Scientist: The surface in question is a patch of helices, strands and loops on a bacterial GIY-YIG domain-containing protein, and the design meant to cover it is a 94-residue helical minibinder.

The target is: MRDYNFFVYITTNPKKTVLYVGVTNDLYTRMNQHYEDCKGKKKTFAGRYFCYNLIYFERHSYINHAIEREKEIKGWTRDKKVKLIDEFNPEWNFLNDEI

The starting binder is: NEEEVLAIYYMLFSKLVTIAMDLDLGKISFKEARRDFRKTLNSTRQAIEMVEKMKSKSKEVEKLLEDFRKLYRNGMALLREVEREVEEEERANQ

Modelled complex:
Amino acid sequence: MRDYNFFVYITTNPKKTVLYVGVTNDLYTRMNQHYEDCKGKKKTFAGRYFCYNLIYFERHSYINHAIEREKEIKGWTRDKKVKLIDEFNPEWNFLNDEI
Amino acid sequence: NEEEVLAIYYMLFSKLVTIAMDLDLGKISFKEARRDFRKTLNSTRQAIEMVEKMKSKSKEVEKLLEDFRKLYRNGMALLREVEREVEEEERANQ
Repeated sequence: MRDYNFFVYITTNPKKTVLYVGVTNDLYTRMNQHYEDCKGKKKTFAGRYFCYNLIYFERHSYINHAIEREKEIKGWTRDKKVKLIDEFNPEWNFLNDEI
Repeated sequence: NEEEVLAIYYMLFSKLVTIAMDLDLGKISFKEARRDFRKTLNSTRQAIEMVEKMKSKSKEVEKLLEDFRKLYRNGMALLREVEREVEEEERANQ
């Protein structure tokens, strides 16, 4: 892979109650897929019940580091994830249009 | 107490979301999703029963119990869809 941009990201539902942690090599395409699933009535399993928006991301140069970081963050308590988001995005703005 | 009930709710909701998202992204199979949904929804039902047995419930706990019930209903609908997909995979392999 010659792409040096791997992202660990966190998305949430509109009420900001549930957090999903993911990793991707194309943050824009992944966030657009999530958005289309929400708006377009896609038949994805998550899309029918959850409408999720980007609230956090961090860039990594190596896929191994991104995967390890994703696993680390997934294992955190909700409070620890919240603290990470608060430091990065204190107003909890949906960042989908900024990527 | 109320804080413990809320924490259990967020944990179970987050697990269901994670299974559904991982399934959509191809990180887990339909059979893996079925197993994980069954486990999580069984825990959700047990949590509902626990909350229902509380002798005194604040208005916040009563609202949260209704949220638990909605989560369970939606999760069970999703599990039924996953079970149909597993059945179709098993037929295709015969």

Colleague: Every structure here is a computed model of the two together, so each binding outcome is a prediction rather than a measurement.

Scientist: All substitutions are in the binder. Does the variant with F13→I and E85→W bind more or less avidly than the start?

Colleague: About equally, by prediction, so the start is kept. The changes lie in helices 1 and 3, but neither design docks reliably enough to compare contacts.

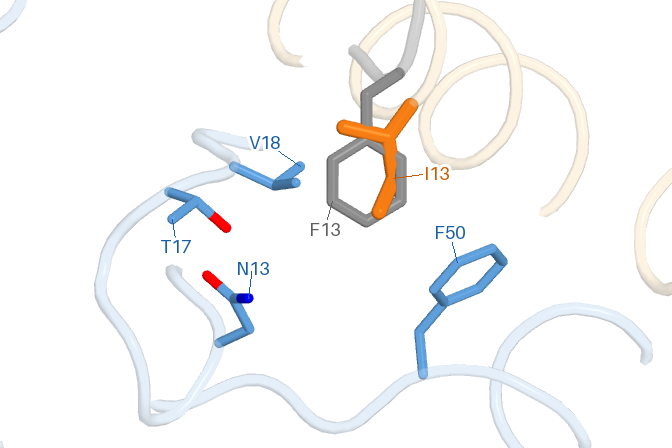
F13→I near target V18 and F50, with the old side chain gray, the new one orange and target residues blue. In every panel, a dashed line is a polar contact in that particular model; the text follows the consensus of the predictions, so the two can differ.

Scientist: If built, would V17→I, A20→S and N74→H beat the start?

Colleague: Probably not; it is predicted to fall short. Helix 1 gains bulk and a hydroxyl, and helix 3 an imidazole, but no dependable contacts explain the loss.

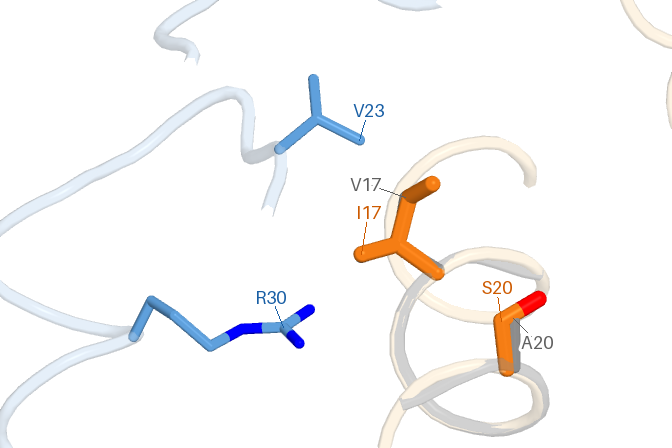
V17→I and A20→S near target V23 and R30, with the old binder laid onto the new pose.

Scientist: How does F13→I with M21→S and N74→I compare in affinity?

Colleague: It falls below the start in the predictions. Two hydrophobic side chains on helix 1 shrink and helix 3 loses an amide, with the binder's placement still uncertain.

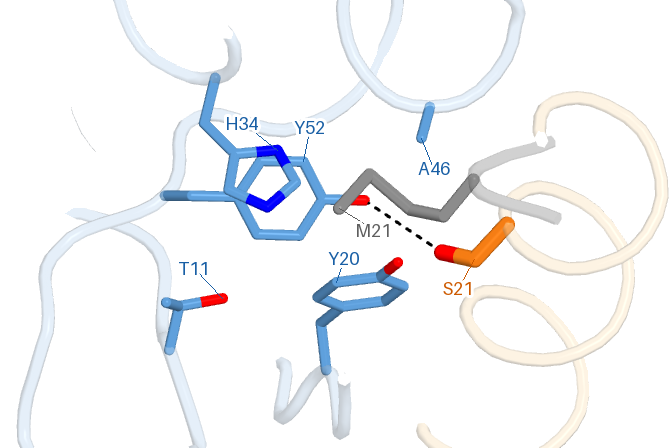
M21→S near target Y20, H34 and A46.

Scientist: Do Y10→F and F30→W help or hurt?

Colleague: They hurt predicted binding. Helix 1 loses a hydroxyl and helix 2 gains a larger ring, but without a settled pose the cause is unclear.

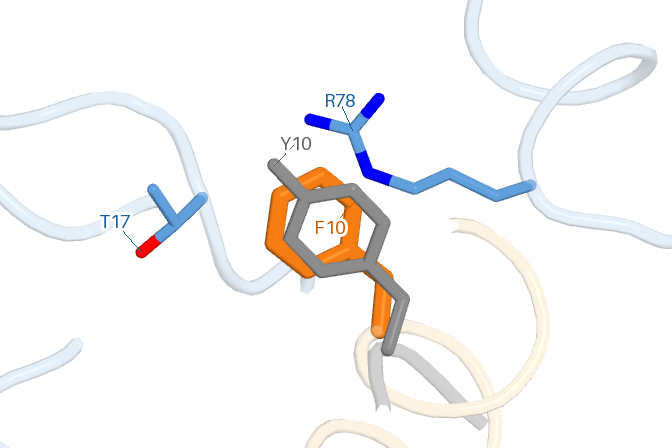
Y10→F near target T17 and R78.

Scientist: Should I prioritize V17→A, M21→E and D24→E?

Colleague: No; expected binding falls. Helix 1 becomes less hydrophobic and more acidic, which might make it harder to bury, though no reliable contacts confirm that.

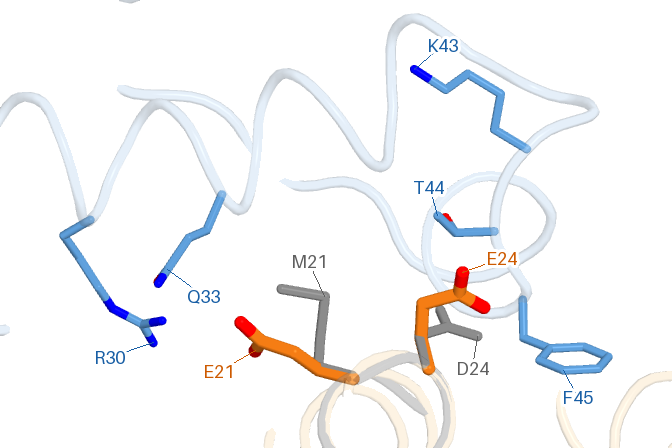
M21→E and D24→E near target R30, Q33 and F45, with the old binder laid onto the new pose.

Scientist: Classify M21→W with D24→R as affinity-enhancing, affinity-reducing or neutral.

Colleague: Affinity-reducing, as computed. Helix 1 takes on a bulky ring and a charge reversal, and the docking stays too doubtful to blame either.

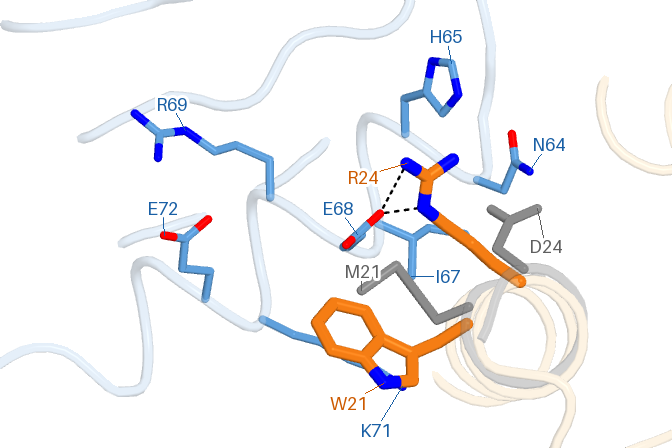
D24→R and M21→W near target H65, E68 and E72.

Scientist: Does the variant with V17→M, A20→V and L23→I bind more or less avidly?

Colleague: Less avidly, the models suggest. These substitutions reshape hydrophobic side chains on helix 1 without producing an interpretable fit. The start remains the best design so far.

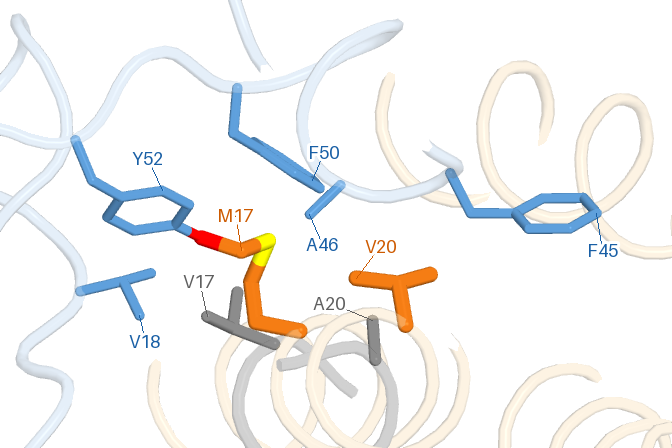
V17→M and A20→V near target V18, F45 and A46.

Scientist: Would F13→Y with A77→L beat it?

Colleague: Probably not; predicted binding is weaker. An added hydroxyl on helix 1 and a larger hydrophobe on helix 3 leave both the pose and the reason unresolved.

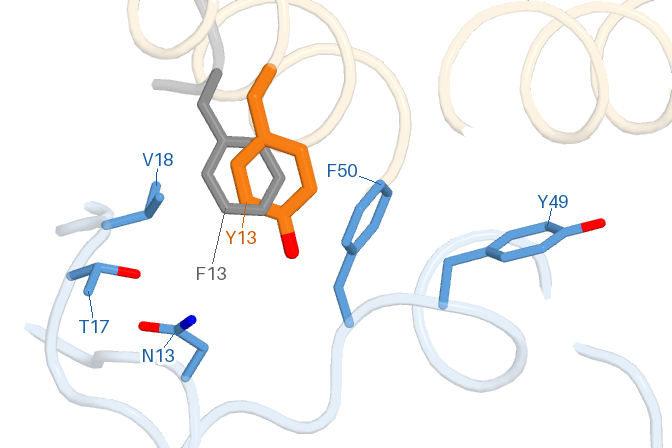
F13→Y near target V18, Y49 and F50.

Scientist: How does M11→E with K27→R and R69→K compare?

Colleague: It is predicted to outperform the start by far, and all three are carried forward. The binder now has a well-defined pose. Its E11, on helix 1, hydrogen-bonds to the backbone of target R78, an interaction for which methionine is poorly suited. Its loop residue R27 forms a salt bridge with target E70, despite the like charge of target K74 nearby. Binder K69, on helix 3, has no persistent contact. The two polar anchors plausibly fix the binder's orientation, but no single substitution can take the credit.

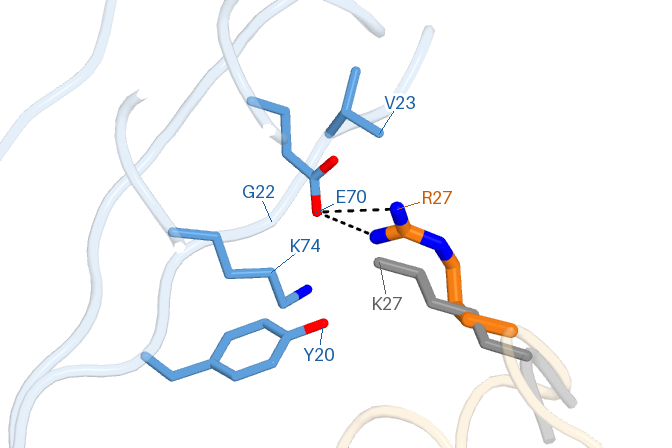
K27→R near target Y20, E70 and K74.

Scientist: Do S14→D and A20→G help or hurt?

Colleague: They help predicted binding, and both helix 1 changes are kept. Binder D14 retains serine's hydrogen bond to the backbone of target L19, now rests against that residue, and adds a salt bridge with target R78. Binder G20 only grazes target F45 and A46, where alanine packed.

Nearby, binder V17 and M21 leave target Y52 and gain target Y49 and C51, respectively, while binder F13 loses target F50. The charge pair may help, and glycine may let the helix settle differently, but their effects are not separated.

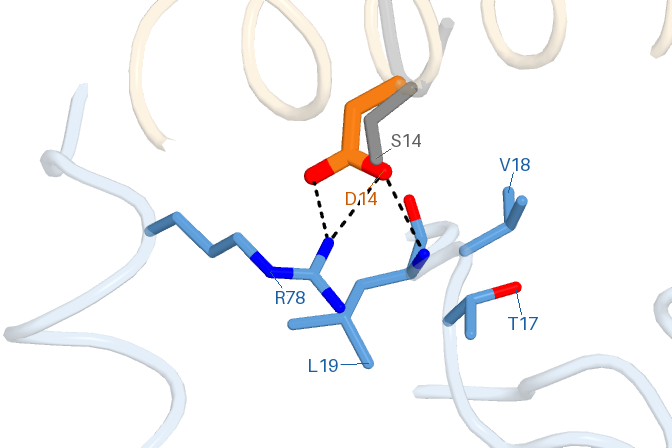
S14→D near target L19 and R78.

Scientist: Should I prioritize G20→A, M21→I and R27→K?

Colleague: No; predicted binding falls sharply, and the pose becomes unreliable. Binder M21 had nestled among target Y20, H34, A46 and C51, where branched isoleucine may fit worse than flexible methionine. The restored methyl near target F45 or the altered partner for target E70 could also matter.

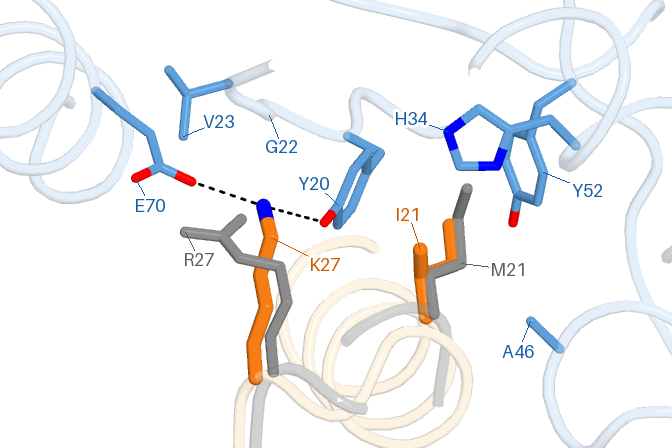
M21→I and R27→K near target Y20, H34 and E70.

Scientist: How would you classify F13→Y, D14→I and L78→W?

Colleague: Strongly affinity-reducing in the models, with no trustworthy docking left. Isoleucine cannot replace the salt bridge from binder D14 to target R78. The larger residues might also crowd target V18 and Y49, where binder F13 lay, and target F45, which binder L78 met from helix 3.

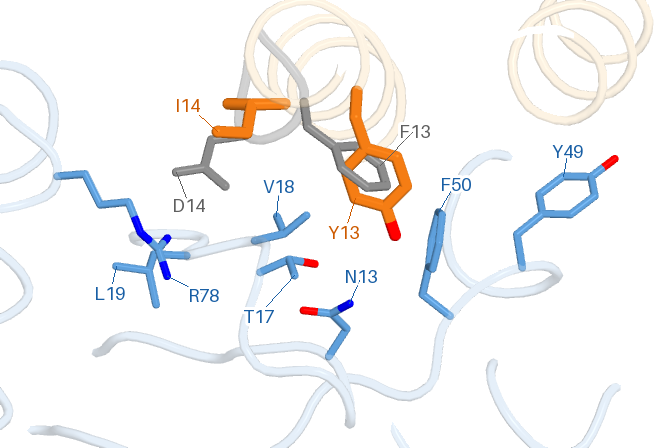
D14→I and F13→Y near target L19, Y49 and R78.

Scientist: Does F13→L with G20→A and R27→K bind more or less avidly than the best design so far?

Colleague: Far less avidly, by prediction, although it still docks. Binder L13 keeps target V18 but trades target Y49 for F50, and binder A20 presses against target F45, A46 and F50. Binder K27 preserves the salt bridge with target E70.

Elsewhere, binder V17 moves from target Y49 back to Y52, binder M21 loses target C51, and binder D22 stops packing against target Y20, while helix 3 picks up target Y49. This partly undoes the earlier rearrangement, suggesting that alanine shifts the helix, though all three changes remain suspects.

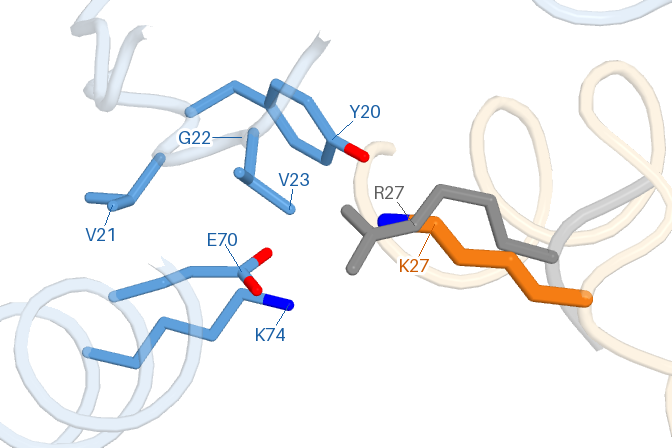
R27→K near target Y20, E70 and K74.

Scientist: If built, would F13→Q, F68→L and L78→G come out ahead?

Colleague: Most likely, yes; predicted binding improves, and this becomes the best design so far. Binder Q13 lies against target V18 and Y49 as phenylalanine did, so a ring seems unnecessary. On helix 3, position 68 makes no lasting contact either way, and binder G78 only brushes target F45, which leucine had covered.

Target F45 now meets binder L16 and F37 instead of binder L23 and D24, and its backbone loses a hydrogen bond from that aspartate. Removing the leucine may let the ring seat itself differently, but that is an inference from three simultaneous changes.

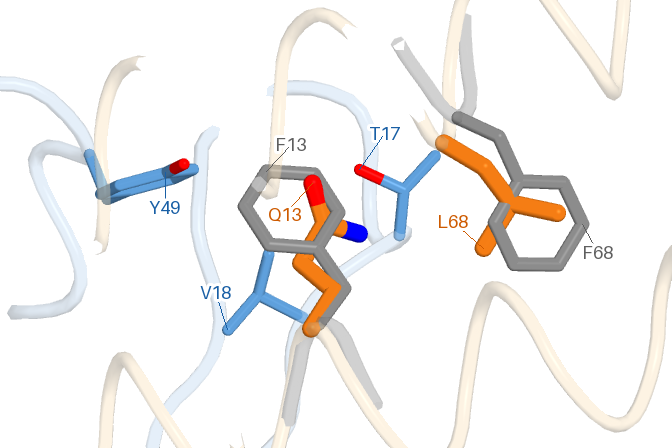
F13→Q and F68→L, with target T17, V18 and Y49.

Scientist: How does F30→P with N74→A compare?

Colleague: It closely matches the best design so far in predicted affinity and is not adopted. Binder A74 packs against target F45, whereas asparagine skimmed target F45 and R48. Position 30, on helix 2, holds no regular contact in either form.

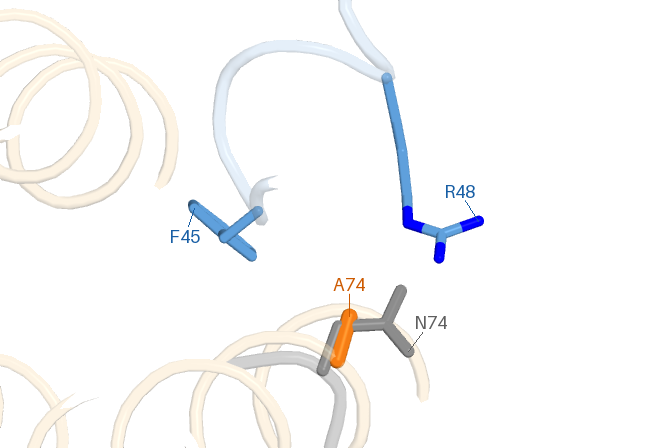
N74→A near target F45 and R48.

Scientist: Do E62→R, N74→A and E85→M help or hurt?

Colleague: Neither, as modeled, so none is kept. All lie on helix 3, where positions 62 and 85 stay out of the interface. Here binder A74 only lightly meets target R48 and Y49, so its packing against target F45 looks marginal.

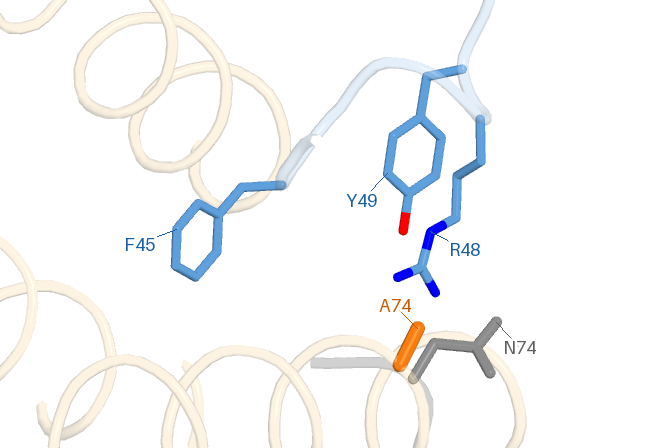
N74→A near target F45, R48 and Y49.

Scientist: Should I prioritize E4→K with N74→A?

Colleague: There is no particular reason to; expected binding is about unchanged. Binder A74 again rests on target F45, and the charge reversal early in helix 1 finds no consistent partner.

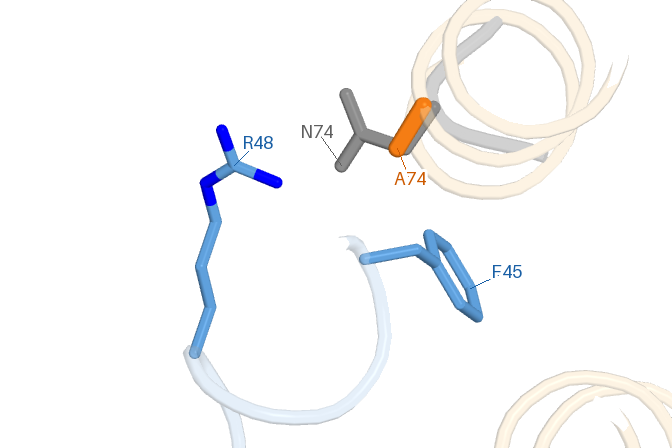
N74→A beside target F45 and R48.

Scientist: Classify D14→V, L25→N and G75→M.

Colleague: Strongly affinity-reducing by prediction, and the defined pose is lost. Valine removes the carboxylate that engaged target L19 and R78. Polar asparagine replaces the helix 1 leucine that lay along target R30, Q33 and H34. Methionine adds bulk on helix 3 where glycine just reached target F45. Any of these could contribute.

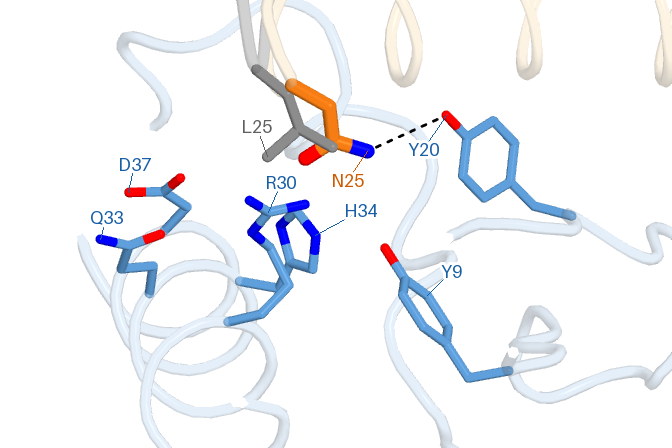
L25→N near target R30, Q33 and H34.

Scientist: Does F30→P with N74→A and A77→E bind more or less avidly?

Colleague: About equally in the predictions, so it is not carried forward. Binder A74 contacts target F45, and binder E81 gains a salt bridge with target R48, while positions 30 and 77 remain unengaged. The extra contacts bring no evident gain, perhaps because water competes for the charges.

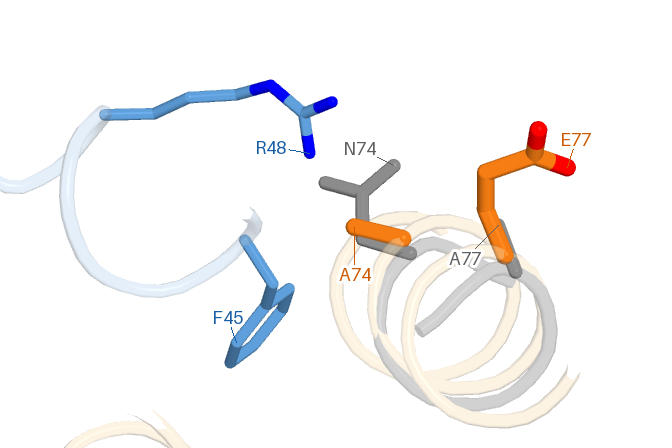
N74→A and A77→E, with target F45 and R48.

Scientist: Which design is best overall?

Colleague: The one carrying M11→E, F13→Q, S14→D, A20→G, K27→R, F68→L, R69→K and L78→G. It has a confidently modeled interface and is predicted to bind far better than the start.

Its sequence is: NEEEVLAIYYELQDKLVTIGMDLDLGRISFKEARRDFRKTLNSTRQAIEMVEKMKSKSKEVEKLLEDLKKLYRNGMAGLREVEREVEEEERANQ

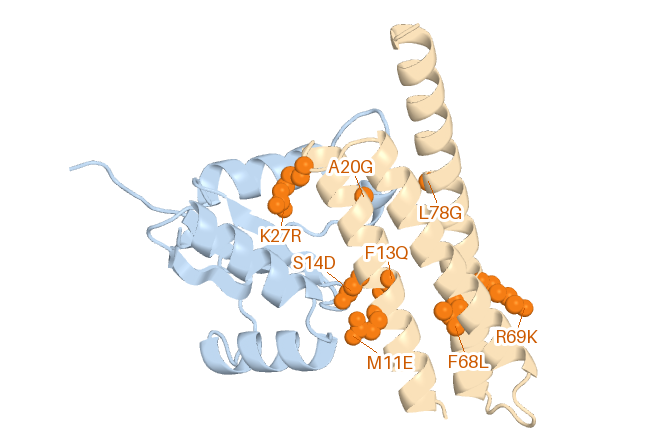
The final complex, with the target pale blue, the binder pale orange and side chains that differ from the start as orange spheres.

Scientist: What does this target want from a binder?

Colleague: The predictions favor an interface carried by helix 1 and the following loop, with polar anchors at both ends. At one end, acidic binder E11 and D14 engage target R78, and the aspartate also bonds to the backbone of target L19. At the other, binder D22 pairs with target K74 and Y20, binder D24 with target T44, and binder R27 with target E70.

Around these, they favor hydrophobic packing: binder Y10 against target T17 and R78, binder V17 against target V18 and Y49, flexible binder M21 among target Y20, H34, A46 and C51, and binder L25 along the target helix bearing H34. Binder L16 and F37 receive target F45, with glycines at binder positions 20 and 78 apparently leaving room. Glutamine suffices at binder position 13.

They disfavor variants that make binder D14 hydrophobic, replace binder M21 or L25, or enlarge the glycines near target F45, although each of these changes comes bundled with others. Alanine at binder position 74, combined with changes outside the interface, offers no predicted advantage.